User: The target is a cupin domain protein.

Target sequence: MNLNNNDIIKVANIDNIDEGKEIIAMNKKFKTICFVFDVGKGLPNHTHNGYASVLVYDGSVSLEFVNGEKYELNKGDFMPFDARIEHNVIARSKSKVLVTISESLAE

Starting nanobody, numbered sequentially: QVQLVESGGGSVQAGGSLRLSCAASGRTYSVFLYAWFRQAPGKERENVAVIFVSSGSTYYAESVKGRFTISRDNAKNTVYLQMNSLKPEDTAVYYCAAAGDDNDGFSIEGLVDYWGQGTQVTVSS

Folding the sequences together gives this model.
């Protein structure tokens, strides 16, 4: 852990993250956030300037892109994607998801 | 926005104890961690302790591990730093800090978005 350098380097136990969200990794190259979503909650339509991945630690979510593609993800599913394409993430059941996003890797 | 107000600072003899409090107000529902920092004269500000809101996980600087305890009362939106076995080298201004996500959470400047005004702790030998 080094908040003096704006780094989050720690052992995270996802089982202990029970609500809301927690940033579990942060550095100059990427950020990983654990989200806990109640049914029907999630991330509304947005973009991010880079690539991302979603890991479904528990529960189920849908990932919908503005181009019409839709993916249903269940516990254990991992999906990398281009976050520059507008998308959302919606929980179909109570869910924990890990989202990794990369910042400023390429322009 | 989030406002942080520290209290509980003062003077104490070496070996003594103090408890610092940090009252948080405003949009505290967006805060995902609280921390204590300190700055001794002639030194850079350093992180002393961290508590994550969701997991309750805590982290400490090696220099205070086993002597200081960070805790949080979520009902009162108050963060504490219990400081035991105080040493003269613990003399510093102590700052409460918070990180929230009122924006996308990405910042080149740093993780911490909000700072208190600081409270002086003086430990005499």
């Amino acid at each position: 852990m080094n908040l003096n350098n704006n780094d989050i380097i720690k052992v995270a136990n996802i089982d202990n993250i029970d609500e809301g969200k927690e940033i579990i990794a942060m550095n100059k190259k990427f950020k990983t956030i654990c989200f806990v979503f109640d049914v029907g909650k999630g991330l509304p339509n947005h973009t991010h300037n880079g690539y991302a991945s979603v890991l479904v630690y528990d529960g189920s979510v849908s990932l919908e892109f503005v181009n019409g593609e839709k993916y249903e993800l269940n516990k254990g599913d991992f999906m990398p994607f281009d976050a520059r394409i507008e998308h959302n993430v919606i929980a179909r059941s109570k869910s924990k998801v890990l989202v990794t996003i990369s910042e400023s890797l390429a322009e | 926005q989030v406002q942080l107000v520290e209290s509980g600072g003062g003077s104490v003899q070496a070996g003594g104890s103090l408890r610092l409090s940090c009252a948080a107000s405003g949009r505290t529902y967006s805060v995902f961690l609280y921390a204590w920092f300190r700055q001794a004269p002639g030194k850079e500000r350093e992180n002393v302790a961290v508590i994550f809101v969701s997991s309750g996980s805590t982290y400490y600087a090696e220099s205070v591990k086993g002597r200081f305890t960070i805790s949080r009362d979520n009902a009162k939106n108050t963060v504490y730093l219990q400081m035991n076995s105080l040493k003269p080298e613990d003399t510093a201004v102590y700052y409460c800090a918070a990180a929230g996500d009122d924006n996308d959470g990405f910042s080149i400047e740093g993780l911490v978005d909000y700072w208190g005004q600081g409270t002086q702790v003086t430990v005499s030998s």

All structures and mutation effects here are computed predictions, not measurements.

What does the binder mutation F106Y do in the first round?

Model: F106, in CDR3, rests against target E103. With tyrosine there, predicted affinity is lower, so the starting design remains the parent. The variant has no reliable pose, leaving the cost of the added hydroxyl unexplained.

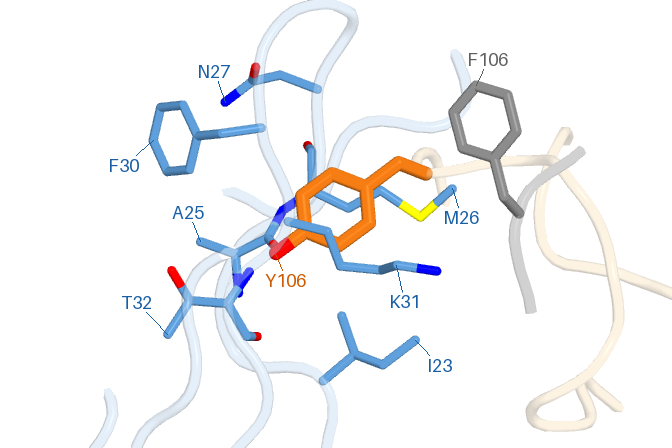
F106Y overlaid on the parent's pose near target M26, F30 and K31, with the old side chain gray, the new one orange and target residues blue. Only one of the repeated predictions is pictured each time, with dashes for its possible hydrogen bonds; the text follows the consensus of the predictions, so the two can differ.

User: What about A35I in CDR1?

Model: A35 only grazes target L3. The mutation is predicted to be harmful and is dropped. Its new contacts are uncertain, but a bulky, branched isoleucine may not fit where a methyl group sits.

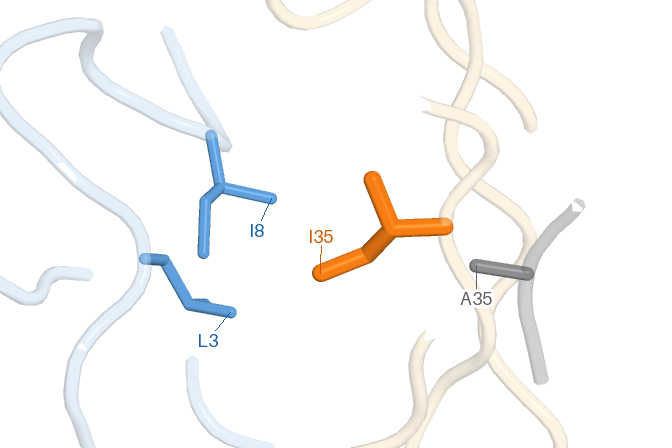
A35I beside target L3 and I8.

User: How does F52L fare in CDR2?

Model: F52 lies against target M1, K10 and E22. Leucine is predicted to diminish binding, so F52 stays. The variant cannot be placed with confidence; a flat ring may cover the carbon stretches of those long side chains better than leucine does.

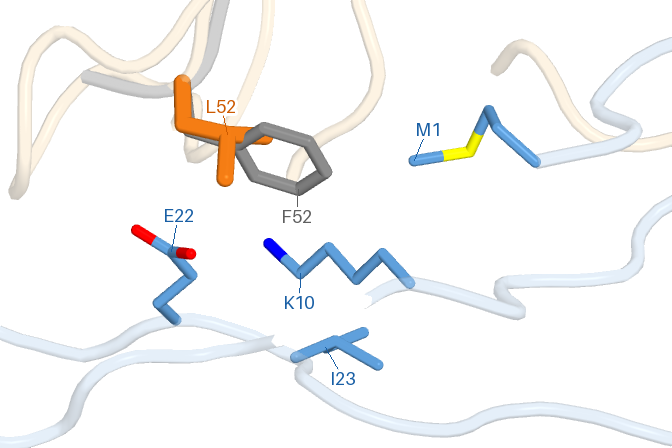
F52L overlaid on the parent's pose, with target M1, K10, E22 and I23.

User: And G105Y in CDR3?

Model: G105 makes a backbone hydrogen bond to target K31. Predicted binding is improved, and G105Y becomes the parent. Tyrosine keeps that bond and adds packing against target K21, F35 and L43, so the gain plausibly comes from burying surface that glycine cannot reach.

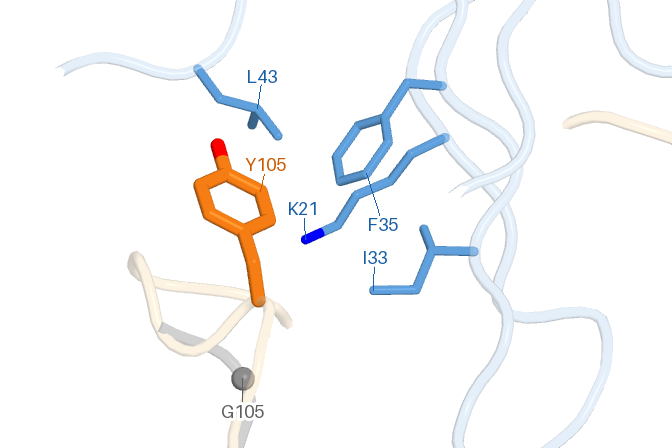
G105Y with the old binder overlaid on the new pose, near target K21, I33, F35 and L43.

User: What happens with Y29S?

Model: Y29, in CDR1, has no consistent contact with the target. Predicted binding is essentially unchanged, and the parent keeps tyrosine. Serine makes no lasting contact either, which probably explains why the swap matters so little.

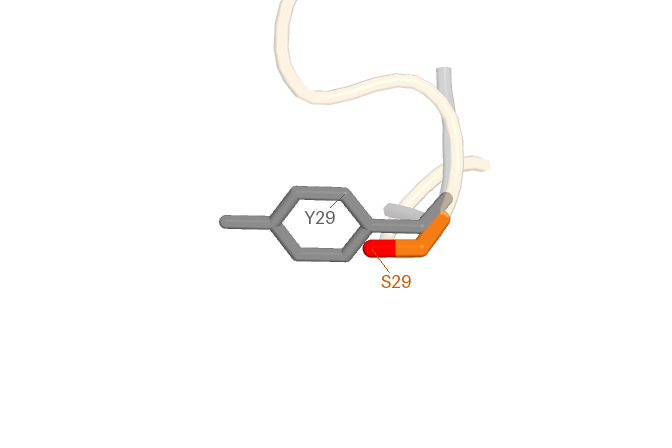
Y29S, with no target residue close enough to draw.

User: Does S107H make a difference?

Model: S107, in CDR3, forms a backbone hydrogen bond with target K31. Histidine is predicted to be harmless but no better, so it is not carried forward. It only brushes K31, while binder F106 gains contact with target F35 and binder Y105 loses target K21. These changes may roughly cancel.

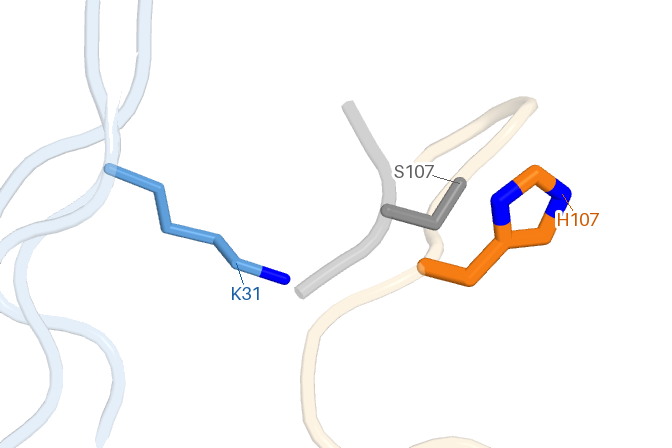
S107H next to target K31.

User: What does the round with F106S show?

Model: In this parent, F106 nestles among target L43, H46, H48, V99 and I101, with a backbone hydrogen bond to H48. The serine variant is predicted to bind worse and is set aside. No dependable pose emerges, but a small polar group is unlikely to replace a ring in that largely hydrophobic patch.

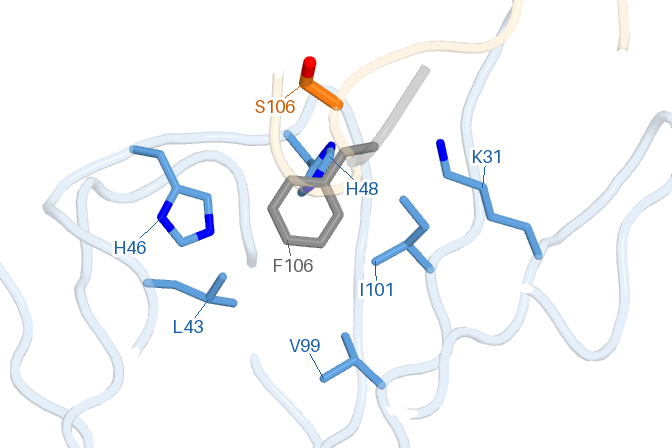
F106S among target L43, H46, H48, V99 and I101.

User: How about V50L in CDR2?

Model: V50 touches target L3. Predicted affinity is much lower with leucine, so valine stays. The new arrangement is unresolved. Since both residues are hydrophobic, the likely problem is leucine's extra length or different branching.

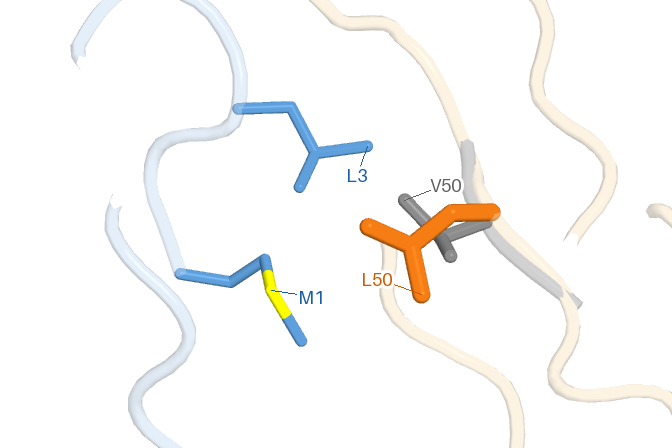
V50L overlaid on the parent's pose beside target M1 and L3.

User: And S55P, in the same loop?

Model: S55 sits against target N16 and forms both backbone and side-chain hydrogen bonds with target E22. Proline is predicted to be very harmful and is rejected. Its contacts cannot be assigned, but it has neither a hydroxyl nor a backbone NH, so it probably cannot hold the glutamate as serine does.

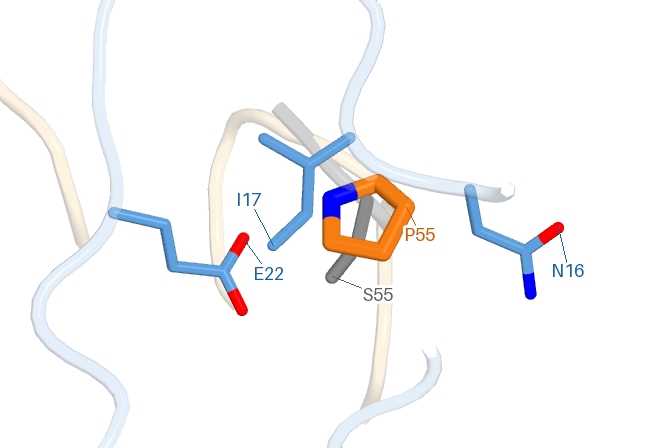
S55P overlaid on the parent's pose near target N16, I17 and E22.

User: What does S54T do next door?

Model: S54 hydrogen-bonds to the backbone of target E19. Predicted binding is sharply reduced, and the parent stands. There is no trustworthy pose to inspect. Threonine retains a hydroxyl, so its extra methyl may crowd the target loop or turn that hydroxyl away.

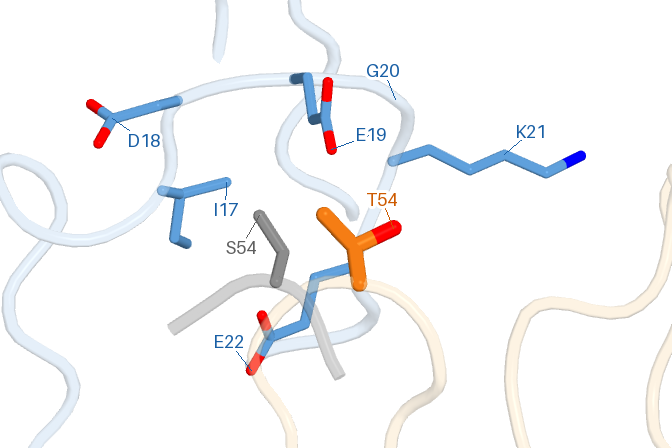
S54T beside the target stretch from I17 to E22.

User: What is the effect of F52E?

Model: F52 now contacts target M1, I8, K10 and E22. The variant is predicted to bind far worse and is discarded. Its placement is uncertain, but glutamate gives up the ring's packing surface and may repel target E22, despite having K10 nearby.

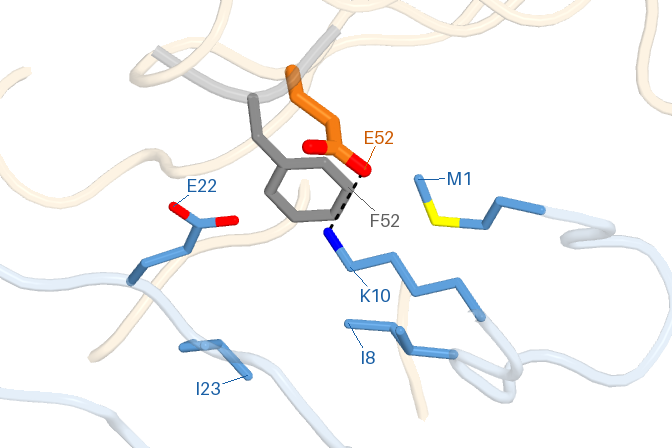
F52E with target M1, I8, K10, E22 and I23.

User: How does Y59V turn out?

Model: Y59, in CDR2, leans on target M1 and K10 and hydrogen-bonds to the backbone of target V11. Valine is predicted to boost binding, making Y59V/G105Y the parent.

V59 touches target M1 and L3, and the pose shifts. Binder F32 gains packing with target K21, binder F52 trades target M1 for I23, and binder D102 forms a salt bridge with target K31. Binder D101 and Y105 both lose their contacts with K21. The smaller side chain may let the nanobody settle into a better overall fit.

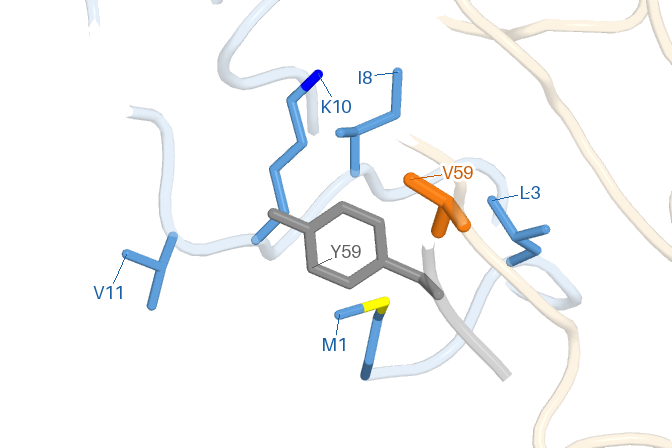
Y59V near target M1, L3, I8, K10 and V11.

User: What does S54G do to this parent?

Model: S54 still bonds to the backbone of target E19. Glycine is predicted to diminish binding greatly, so serine is retained. The variant has no convincing pose, but losing the hydroxyl and loosening the loop are both plausible costs.

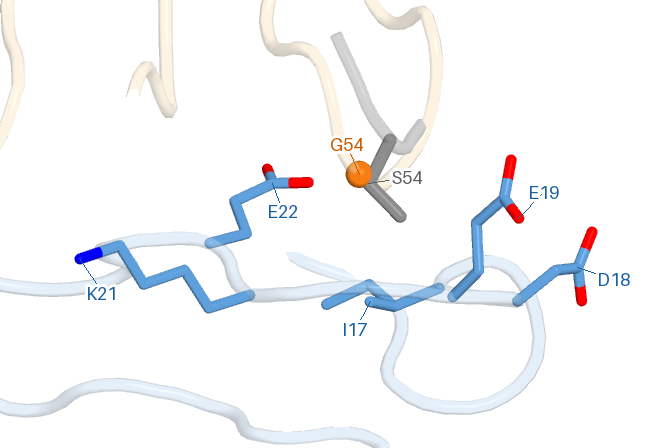
S54G beside target D18, E19 and E22.

User: And S57R?

Model: S57, also in CDR2, hydrogen-bonds to target K10 and E22. Predicted affinity is far lower, and the mutation is dropped. Arginine's contacts are unknown. It could in principle pair with E22, but it may be too long for this spot and be repelled by K10.

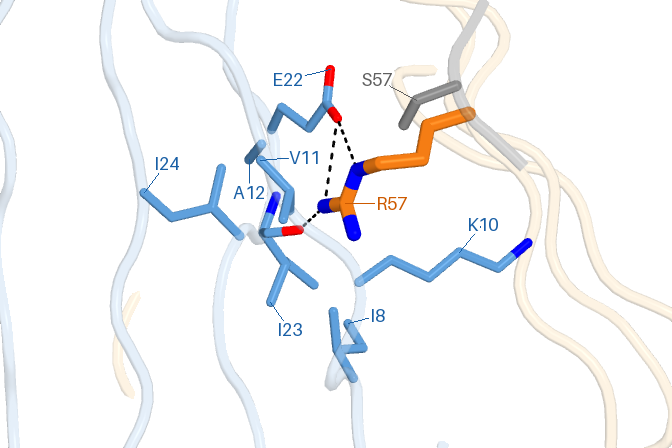
S57R among target I8, K10, V11 and E22.

User: What comes of S55Q?

Model: S55 still touches target N16 and holds target E22 through its hydrogen bonds. With glutamine, the design is predicted to bind much worse, so the parent is kept. No clear pose results. Glutamine can donate hydrogen bonds, but its amide probably reaches too far to copy serine's geometry.

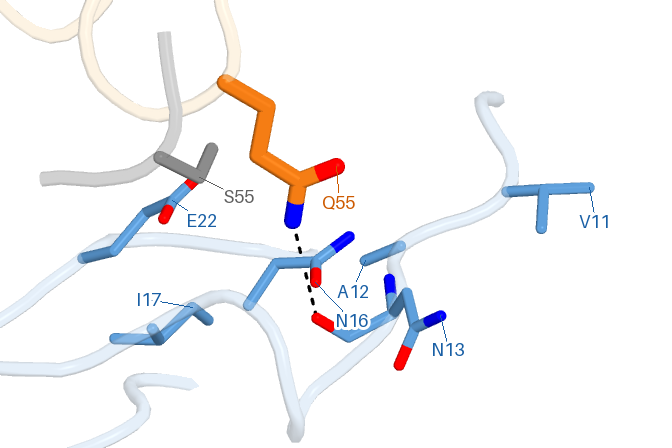
S55Q near target N13, N16, I17 and E22.

User: How does F106S behave in the current parent?

Model: F106 now lies against target F30, K31, H48, I101, S102 and E103. Predicted binding is again reduced, and phenylalanine stays. Serine merely skims target M26, and the salt bridge from binder D102 to target K31 disappears. The ring appears to anchor CDR3, even though its neighbors differ between poses.

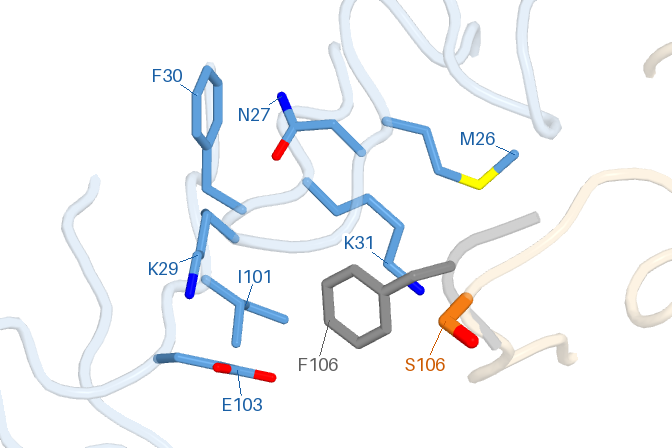
F106S with target M26, F30, K31, I101 and E103.

User: What about Y105S?

Model: In this parent, Y105 makes only a backbone hydrogen bond to target K31, without its earlier ring packing. Predicted affinity is higher with serine, and this variant becomes the parent. The backbone bond persists, while binder V59 loses target M1 and binder F106 loses target H48.

Those contacts do not explain the gain. Perhaps a ring that is useful in the earlier pose becomes needless bulk after the shift.

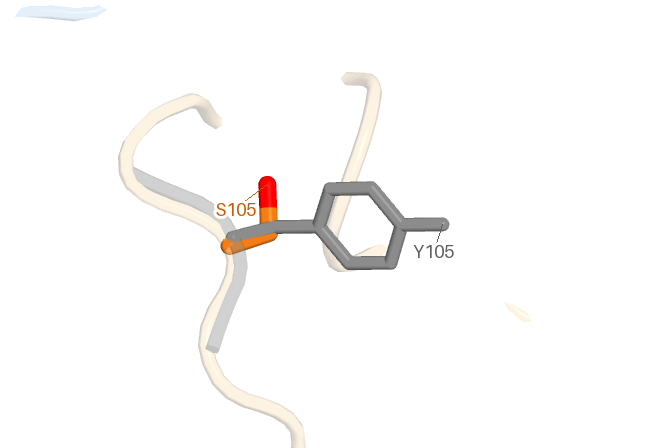
Y105S, with no target residue near enough to be drawn.

User: And S54G on this background?

Model: Here S54 hydrogen-bonds to the backbones of target D18 and E19. The mutation is predicted to be harmful and is not kept. Glycine hardly reaches E19, and binder S55 loses both its packing against target N16 and its backbone bond to target E22. This suggests that S54 also helps position its neighbor.

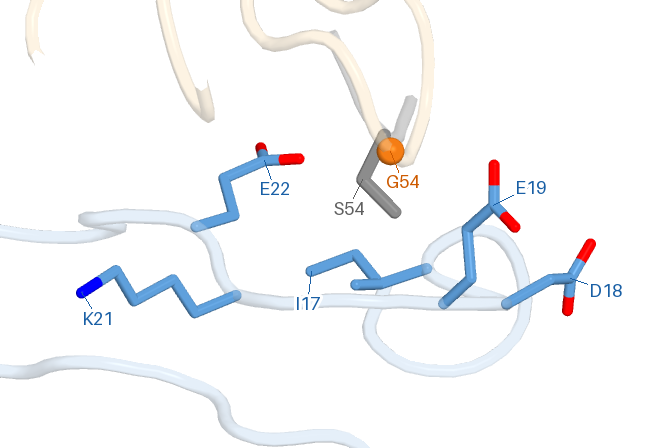
S54G near target I17, D18, E19, K21 and E22.

User: Which design is best overall, and what does this target want from a binder?

Model: The best carries Y59V/G105S relative to the start, with position 105 changed by way of tyrosine. It is predicted to bind far better than the starting nanobody, though confidence in its modelled interface is only moderate.

Final sequence: QVQLVESGGGSVQAGGSLRLSCAASGRTYSVFLYAWFRQAPGKERENVAVIFVSSGSTVYAESVKGRFTISRDNAKNTVYLQMNSLKPEDTAVYYCAAAGDDNDSFSIEGLVDYWGQGTQVTVSS

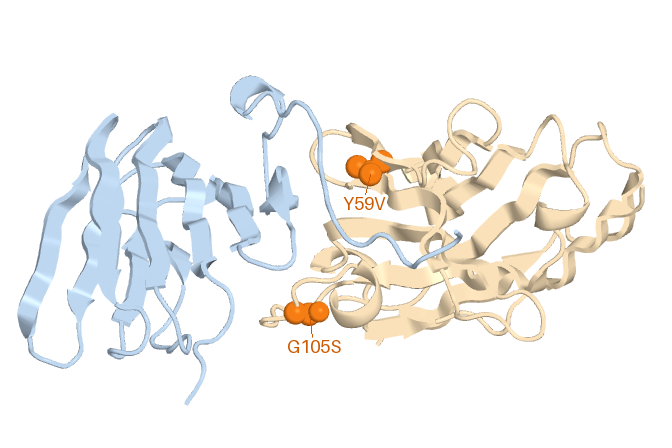
The whole final complex, with the target pale blue, the binder pale orange and the side chains changed by Y59V/G105S as orange spheres.

The predictions favor phenylalanine at two binder positions: F52 against target I8, K10, E22 and I23, and F106 against target F30, K31 and I101 through E103. They also favor three small hydroxyl side chains in CDR2, with S54 bonding to the target backbone at D18 and E19, S55 to target E22, and S57 to target K10 and E22. Valine is preferred to tyrosine at binder position 59, where it ends up against target K10. In the resulting pose, serine suits position 105, whose bond to target K31 runs through the backbone.

Other modelled contacts are untested by mutation. Binder F32 covers target K21 and I23, while binder I108 and L111 share the hydrophobic patch of target I8, I23 and M26. Binder D102 ends up in a salt bridge with target K21, and binder N103 and D104 hydrogen-bond to target K31 and H48, respectively.

The predictions argue against enlarging binder A35 or V50, replacing either key phenylalanine, or disturbing the three serines. Even conservative mutations such as S54T, V50L and F106Y lower predicted affinity, suggesting that exact shape matters here as well as chemical class.